The surface this binder covers is formed mainly by two helical stretches of its target, one near each end of the chain. It mixes greasy and aromatic side chains with charged ones, including several arginines and lysines. The target is a Roadblock/LAMTOR2 domain-containing protein from Caldisericota, possibly just one domain of it, and the binder is a nanobody of 119 residues.

Target sequence: MEEFEQIIKYFAENIEGLIFAGLVGRDGLPISIIAKENLEKAESSAEIAEVYNSVQRTVKALQLGNLEELFFSTEKMGIFVVTVSENYFIALGMKNPANIGRARLETRRMIPKIKEMIK

Starting nanobody: QVQLAETGGGLVQPGGARTLSCAASESISSFNFLGWYRQAPGKPRELVAEIMSGGLTFYGDSLKGRFTISRDNAANTVNLQMNNLAPEDTALYYCNAERISGDEGYEYWGQGTQVTVSS

Computed backbone of the complex, before any changes:
Amino acid sequence: MEEFEQIIKYFAENIEGLIFAGLVGRDGLPISIIAKENLEKAESSAEIAEVYNSVQRTVKALQLGNLEELFFSTEKMGIFVVTVSENYFIALGMKNPANIGRARLETRRMIPKIKEMIK
Amino acid sequence: QVQLAETGGGLVQPGGARTLSCAASESISSFNFLGWYRQAPGKPRELVAEIMSGGLTFYGDSLKGRFTISRDNAANTVNLQMNNLAPEDTALYYCNAERISGDEGYEYWGQGTQVTVSS
């Protein structure tokens, strides 16, 4: 638990413009989430999980294997989502313009470590 | 141009202890990750210990408790304390550093220092 929080804090220190970061279950329940303002963590996690699950269904319907990552940009922020395991993903919200390359590199660096933690 | 130099290897008896040190040609605070890896003959290189900016540490399987990574900012070194050494710990030990700038990662390796635990 504390280790997940330290990884999330690392993202906040190293990914410019980070507004929120979380390790979230596909059931919509967060394992760990940090947000800079009055963001409803449980509600946001559930909404992002619905997006993830919808895209994963499409990926499977098209026989493209498993979803690795997705990104969508809004007027307020860019949201980067990356698969950690069958049941968990990382979600990052970043001020526009989002540095997707940095987010991808930082999250991929941490995925093996997070996988060991959630075994 | 980053140079990493390992010291502290050598022959050690089973149950013994040893401290490895890695000196860097640049400030160790400039790296996002600093760590030690090892490679025994015929085996893949594996993580021994790693320390992130901000202080979070990670260890290879079954090494936590016996091995401890730390930074010495005054000496500008990354150190690995190894306790209760066994013949299975015999390997070439490498210092590793990673710097992330923007959306690019740069990785640096030392030449390695041999630790041999007599059987």
């Amino acid at each position: 638990m504390e280790e997940f929080e330290q990884i999330i804090k690392y993202f906040a220190e190293n990914i410019e413009g980070l507004i929120f970061a979380g390790l979230v279950g596909r059931d919509g329940l967060p394992i760990s989430i940090i947000a800079k303002e009055n963001l409803e963590k449980a509600e946001s996690s559930a909404e992002i999980a619905e997006v993830y699950n919808s895209v994963q269904r499409t990926v499977k319907a098209l026989q493209l294997g498993n979803l690795e990552e997705l990104f969508f940009s809004t007027e307020k922020m860019g949201i980067f989502v990356v698969t950690v395991s069958e049941n968990y993903f990382i979600a990052l919200g970043m001020k526009n313009p989002a540095n997707i390359g940095r987010a991808r590199l930082e999250t991929r660096r941490m995925i093996p470590k997070i996988k060991e933690m959630i075994k | 141009q980053v140079q990493l130099a390992e010291t502290g290897g050598g022959l050690v008896q089973p149950g013994g202890a040893r401290t490895l040190s890695c000196a860097a040609s640049e400030s160790i605070s400039s790296f996002n990750f600093l760590g030690w890896y090892r490679q025994a003959p015929g085996k893949p290189r594996e993580l021994v210990a790693e320390i992130m900016s901000g202080g979070l540490t990670f260890y290879g399987d079954s090494l936590k408790g016996r091995f401890t990574i730390s930074r010495d900012n005054a000496a500008n070194t990354v150190n690995l304390q190894m306790n209760n050494l066994a013949p299975e710990d015999t390997a070439l030990y490498y210092c590793n550093a990673e710097r992330i700038s923007g959306d690019e990662g740069y990785e640096y390796w030392g030449q390695g220092t041999q630790v041999t635990v007599s059987s």

Residues are numbered sequentially along each chain, without an antibody numbering scheme. Every structure and outcome here comes from computer prediction, not from an assay. Each variant is built on the best design so far, called the reference, and compared with it. Substitutions always refer to the nanobody.

The D103Y variant sharply reduces predicted binding relative to the starting design. The nanobody's D103, in CDR3, rests against the target's G101 and R102, and with tyrosine there the complex can no longer be modelled reliably. A small acidic side chain may suit a spot beside an arginine better than a large neutral ring does.

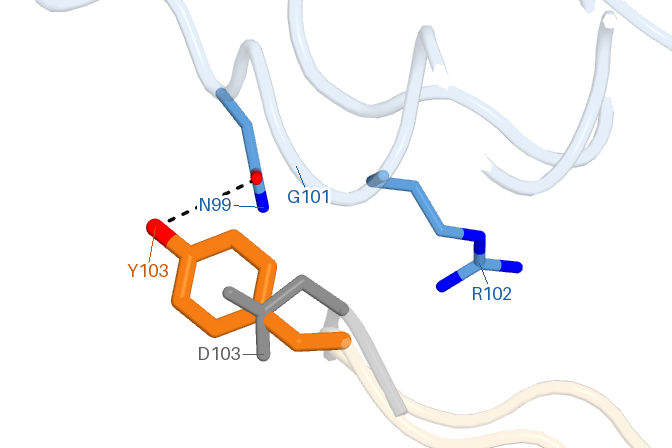
D103Y near the target's N99, G101 and R102, with the old side chain in gray, the new one in orange and target residues in blue. Each close-up shows one of several predicted models, with close polar atoms joined by dashes; only those that persist from model to model count as bonds in the text.

The F58I variant, set against the reference, is predicted to be a much weaker binder. F58 in CDR2 touches the target's I7, K113 and M117, bridging the two helical stretches. The isoleucine version has no dependable docked position. It is still hydrophobic, so the reach or flat face of the ring may be what matters.

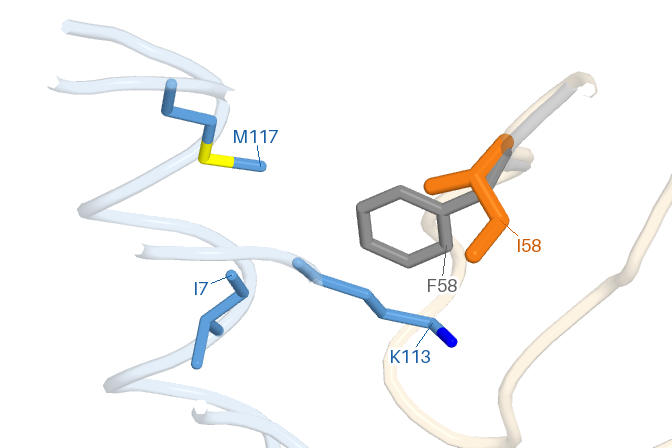
F58I laid onto the earlier design's pose, with the target's I7, K113 and M117.

L56I may render the nanobody less potent at binding, according to the prediction. Leucine and isoleucine both lie against the target's Q6 from this CDR2 position, so the contacts do not explain the loss. Isoleucine branches closer to the backbone, which could make it a poorer fit.

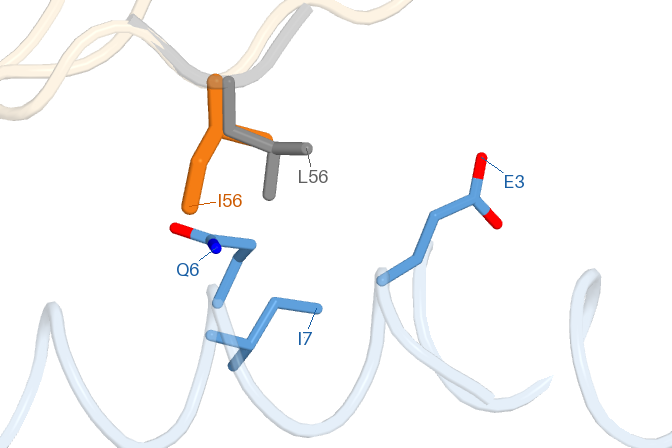
L56I beside the target's E3, Q6 and I7.

For M52I, the predicted result is an improvement, and this variant becomes the reference. The CDR2 methionine sits against the target's Y10 and M110, and isoleucine keeps the same partners. A compact, less flexible hydrophobic side chain may occupy this greasy patch more neatly.

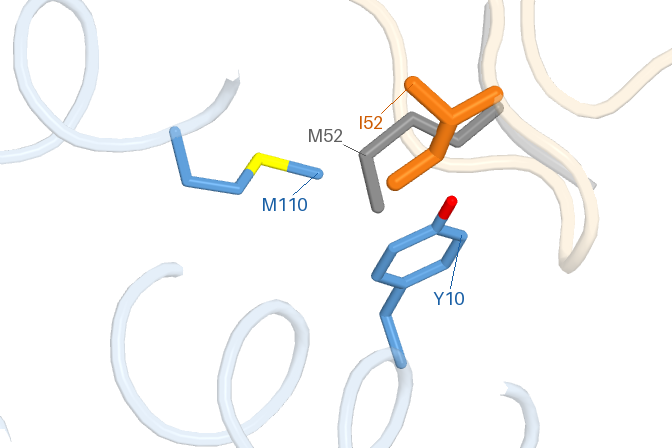
M52I with the target's Y10 and M110.

Grafting L56W onto the new reference loosens its predicted grip. Tryptophan keeps the contact with the target's Q6 and reaches E3, while the nanobody's F58 picks up the target's I7. The extra contact brings no benefit, which suggests that shape matters more at position 56 than area covered.

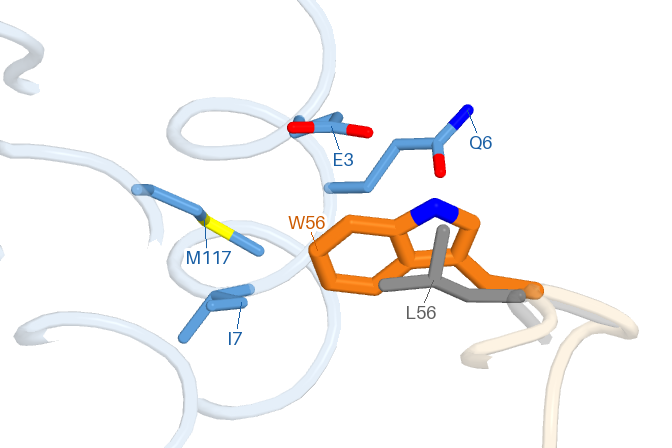
L56W among the target's E3, Q6, I7 and M117.

What F58P does to predicted binding is reduce it severely. In the reference, the phenylalanine leans on the target's K113 and M117, whereas the proline variant cannot be placed with confidence. Like isoleucine, proline lacks the aromatic ring, and it may also distort the backbone.

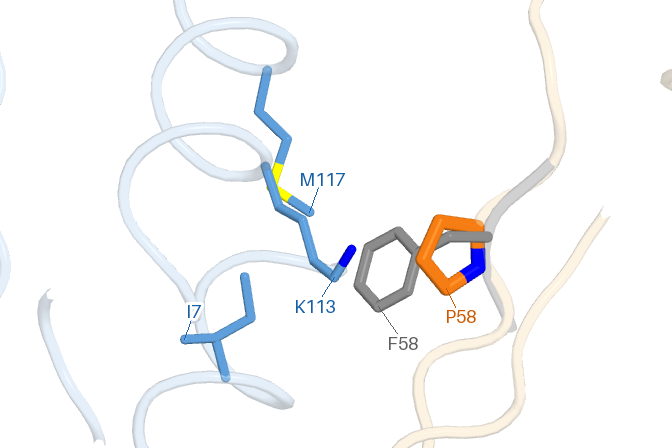
F58P superimposed on the earlier design's pose, near the target's I7, K113 and M117.

The G105S variant is predicted to be a stronger binder and takes over as the reference. This CDR3 position only grazes the target's L105, whether it holds glycine or serine, so direct contact does not account for the gain. One possibility is that replacing a flexible glycine steadies the loop.

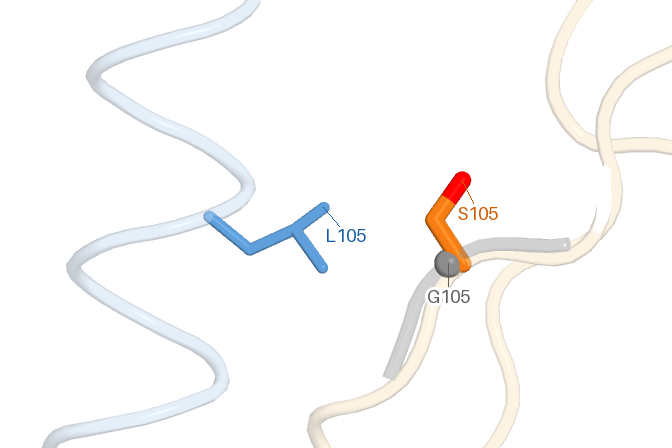
The nanobody's G105S next to the target's L105.

E104S looks set to leave the nanobody about equally potent in the model, and it is not carried forward. Both glutamate and serine merely brush the target's L105. The negative charge at this edge of CDR3 appears to be dispensable.

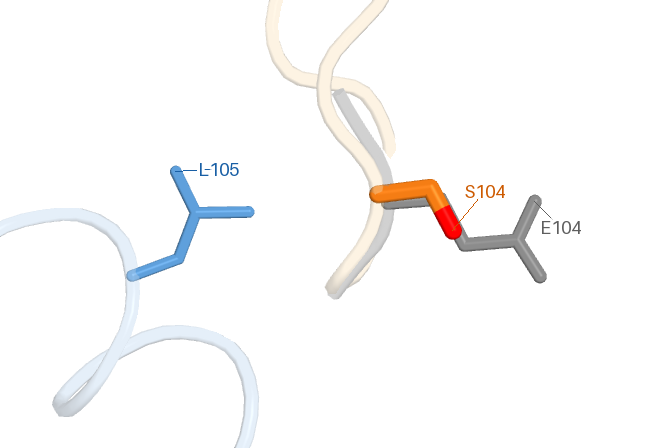
E104S and the target's L105.

D103W amounts to a major setback in predicted binding. Aspartate touches the target's G101 and R102, while tryptophan holds on to G101 alone. Tyrosine fared similarly here, so the likely problem is aromatic bulk, the loss of negative charge near the arginine, or both.

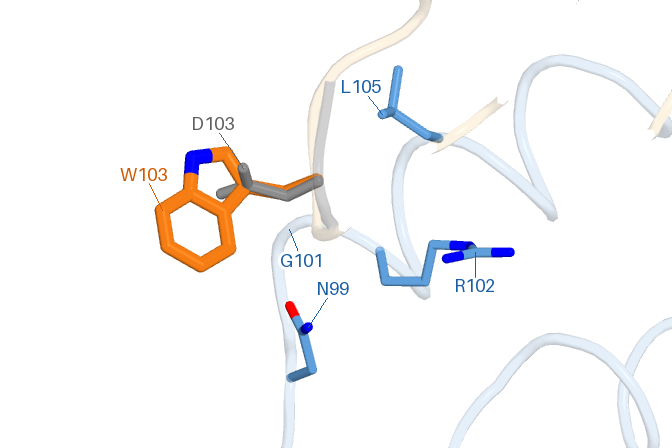
D103W with the target's N99, G101, R102 and L105.

Adding L56Q+G102S to the reference greatly loosens its modelled grip. L56 now lies along the target's E3, Q6 and I7, and the nanobody's G102 in CDR3 makes a backbone hydrogen bond to the target's R102. The double variant yields no trustworthy complex. A polar glutamine could weaken the first patch, or serine could disturb the loop, and this variant alone cannot separate the two.

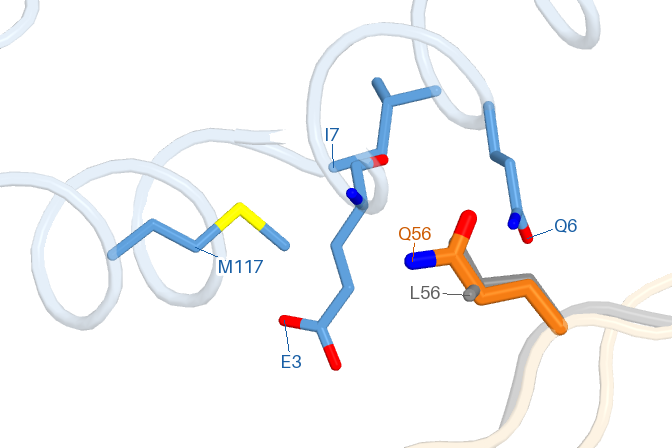
L56Q laid onto the earlier design's pose, with the target's E3, Q6, I7 and M117.

The effect of E50D is to reduce predicted binding. E50 in CDR2 forms salt bridges with the target's R109 and K113 and also nestles against the lysine. Aspartate keeps only the bridge to K113, and the nanobody's F33 loses touch with the target's Y10. The charge is the same, but the side chain is one carbon shorter and apparently cannot reach both partners.

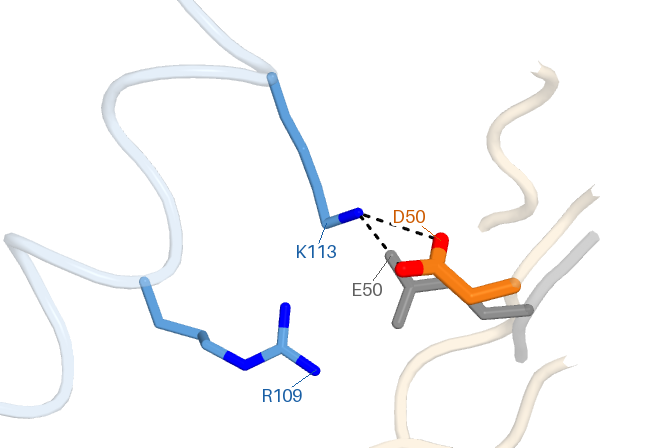
E50D facing the target's R109 and K113.

The G54T+E104R variant is expected to bind more strongly than the reference, and both substitutions are carried forward. G54 in CDR2 had no consistent contact, whereas threonine hydrogen bonds to the target's Q6 and settles against K9 and Y10. Arginine at 104 just skims the target's L105, as glutamate did. Elsewhere, the nanobody's N32 now presses against Y10, and F58 lets go of M117. The new contacts make threonine a plausible source of the gain, but neither substitution is tested alone.

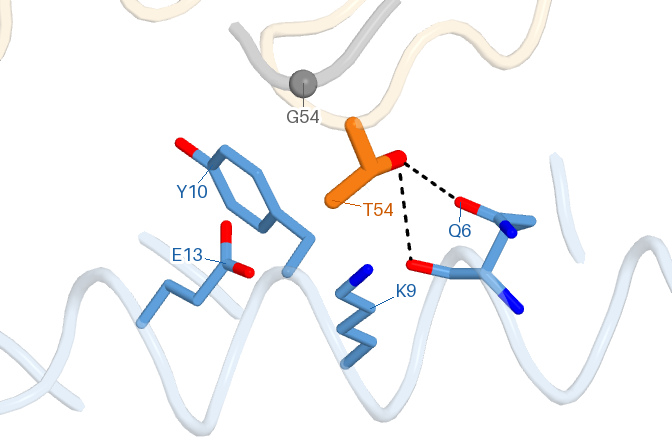
G54T with the target's Q6, K9, Y10 and E13.

T54K is predicted to make the nanobody far less potent. Lysine gives up threonine's hydrogen bond to the target's Q6 and its contacts with K9 and Y10, and finds no lasting partner. The nanobody's N32 also stops pressing against Y10, although F58 regains M117. A long side chain may fit poorly here, and a positive charge near the target's K9 could add to the trouble.

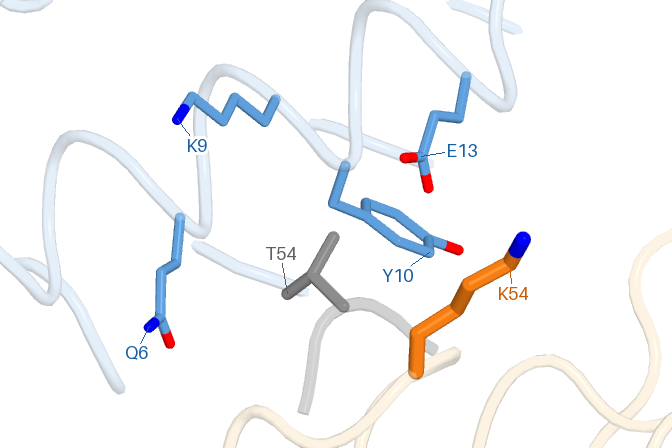
T54K near the target's Q6, K9, Y10 and E13.

The predicted verdict on T54M is a large setback. Methionine touches the target's K9, Y10 and E13 but loses the hydrogen bond to Q6. The nanobody's N32 and L56 lose their packing against Y10 and I7 respectively, while F58 gains M117 and D103 gains the target's R102. Since methionine is neutral, charge alone cannot explain both results at 54. A short side chain that can bond to Q6 seems to fit better.

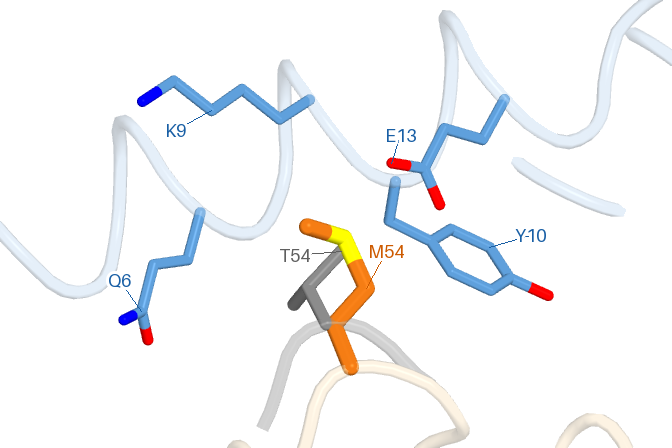
T54M beside the target's Q6, K9, Y10 and E13.

Grafting F33E+I100Y onto the reference drastically weakens its predicted hold. F33 in CDR1 lies against the target's Y10, R109 and M110, and I100 in CDR3 against the target's R102 and L105. With both replaced, no reliable binding arrangement emerges. Putting a charge on a partly greasy patch could be costly, as could crowding CDR3 with a ring, and the blame cannot be assigned to either.

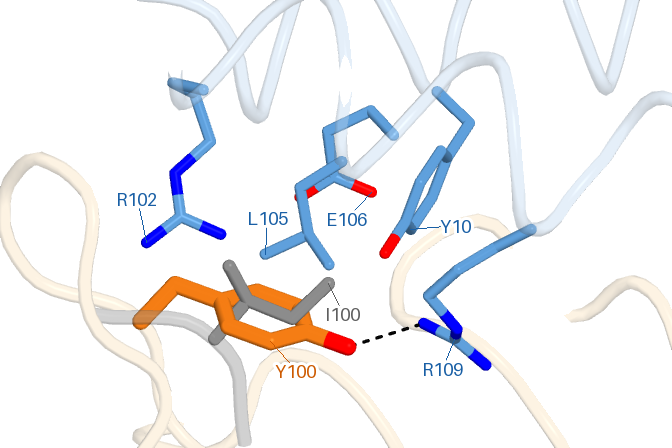
I100Y with the target's Y10, R102, L105, E106 and R109.

What F33W does to predicted binding is improve it, making this variant the reference. Tryptophan keeps phenylalanine's contacts with the target's R109 and M110 and trades Y10 for K113. Its broad, electron-rich ring is chemically well suited to lying against methionine and the long, positively charged side chains of arginine and lysine, which may explain the gain.

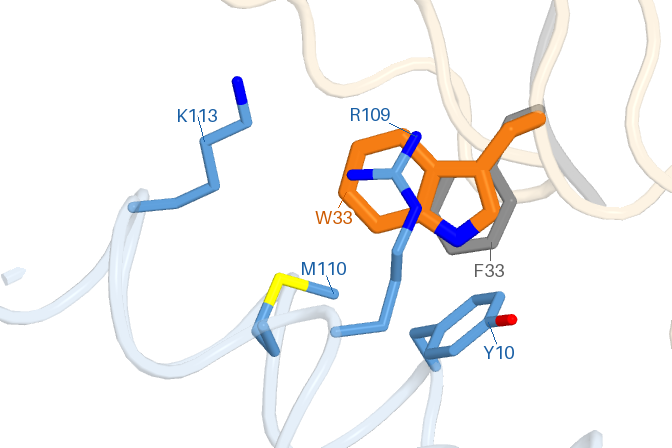
F33W among the target's Y10, R109, M110 and K113.

The L56N+E98Q variant comes out as a far weaker binder in the model. It replaces the leucine that covers the target's E3, Q6 and I7 with a small polar residue, and neutralizes the CDR3 glutamate that forms a salt bridge with the target's R109. The resulting complex is too uncertain to interpret. Either loss, or both, could be responsible.

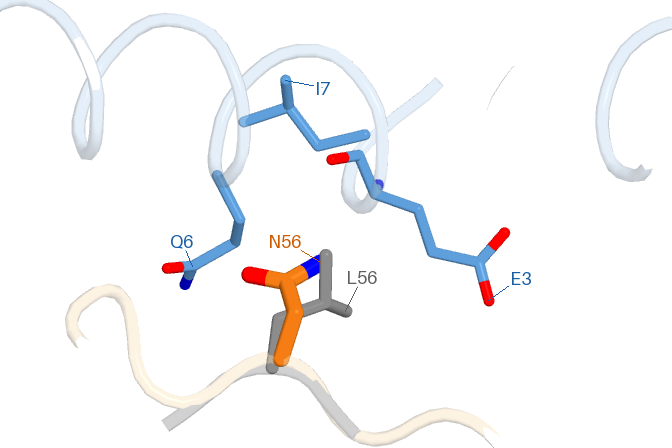
L56N placed on the earlier design's pose, with the target's E3, Q6 and I7.

G102S on its own leaves predicted potency essentially unchanged, so the reference stays. Serine preserves the backbone hydrogen bond to the target's R102 and adds a hydrogen bond to the target's N99, with no evident benefit. This points to L56Q as the likelier cause of the loss with L56Q+G102S, though the reference has changed since then.

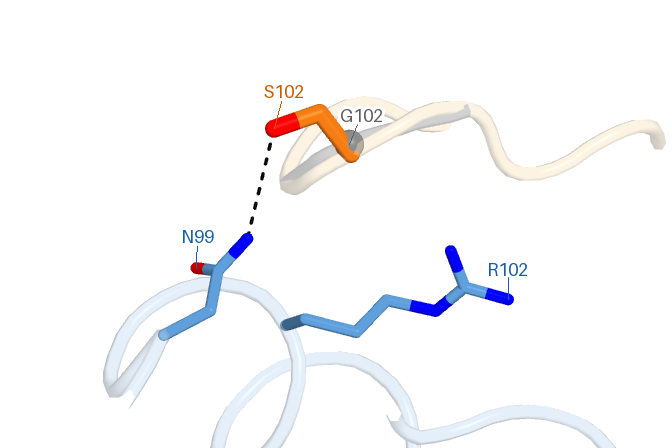
The nanobody's G102S with the target's N99 and R102.

The best design overall carries F33W+M52I+G54T+E104R+G105S. It is predicted to bind much better than the starting nanobody, and its interface is modelled with confidence.

Final nanobody: QVQLAETGGGLVQPGGARTLSCAASESISSFNWLGWYRQAPGKPRELVAEIISTGLTFYGDSLKGRFTISRDNAANTVNLQMNNLAPEDTALYYCNAERISGDRSYEYWGQGTQVTVSS

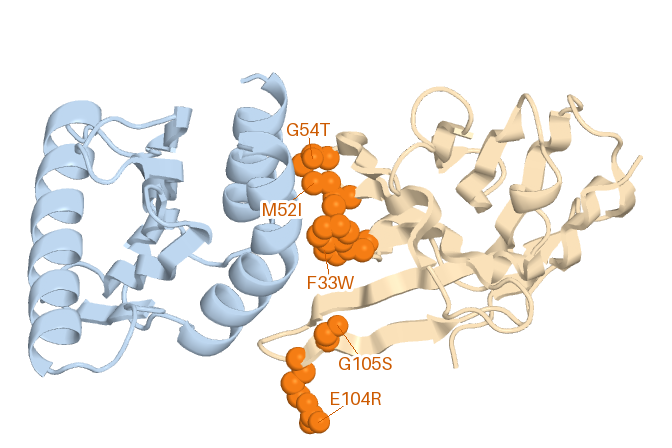
The whole final complex, with the target in pale blue, the nanobody in pale orange and the side chains that differ from the start as orange spheres.

On the target's late helix, the predictions favor aromatic rings and acids around R109, M110 and K113. The nanobody does better with tryptophan than phenylalanine at 33, keeps phenylalanine at 58, and needs the length of glutamate at 50 to reach both positive charges. E98 supplies a further salt bridge to R109, though it was never changed alone.

On the early helix, they favor modest, closely fitting side chains. The target's Y10 is met by the nanobody's I52, T54 and N32, with N32 hydrogen bonding to both Y10 and N14. T54 also bonds to the target's Q6, and leucine remains the best residue tried at 56, across E3, Q6 and I7.

In CDR3, the favored design keeps I100 against the target's R102 and L105, a backbone hydrogen bond from position 102, and aspartate at 103 beside the target's G101. Serine is preferred to glycine at the nanobody's position 105, while 104 appears tolerant. The predictions argue against large rings at 103, long side chains at 54, a shorter acid at 50 and removing the ring at 58, and they give no reason to assume that an added contact means tighter binding.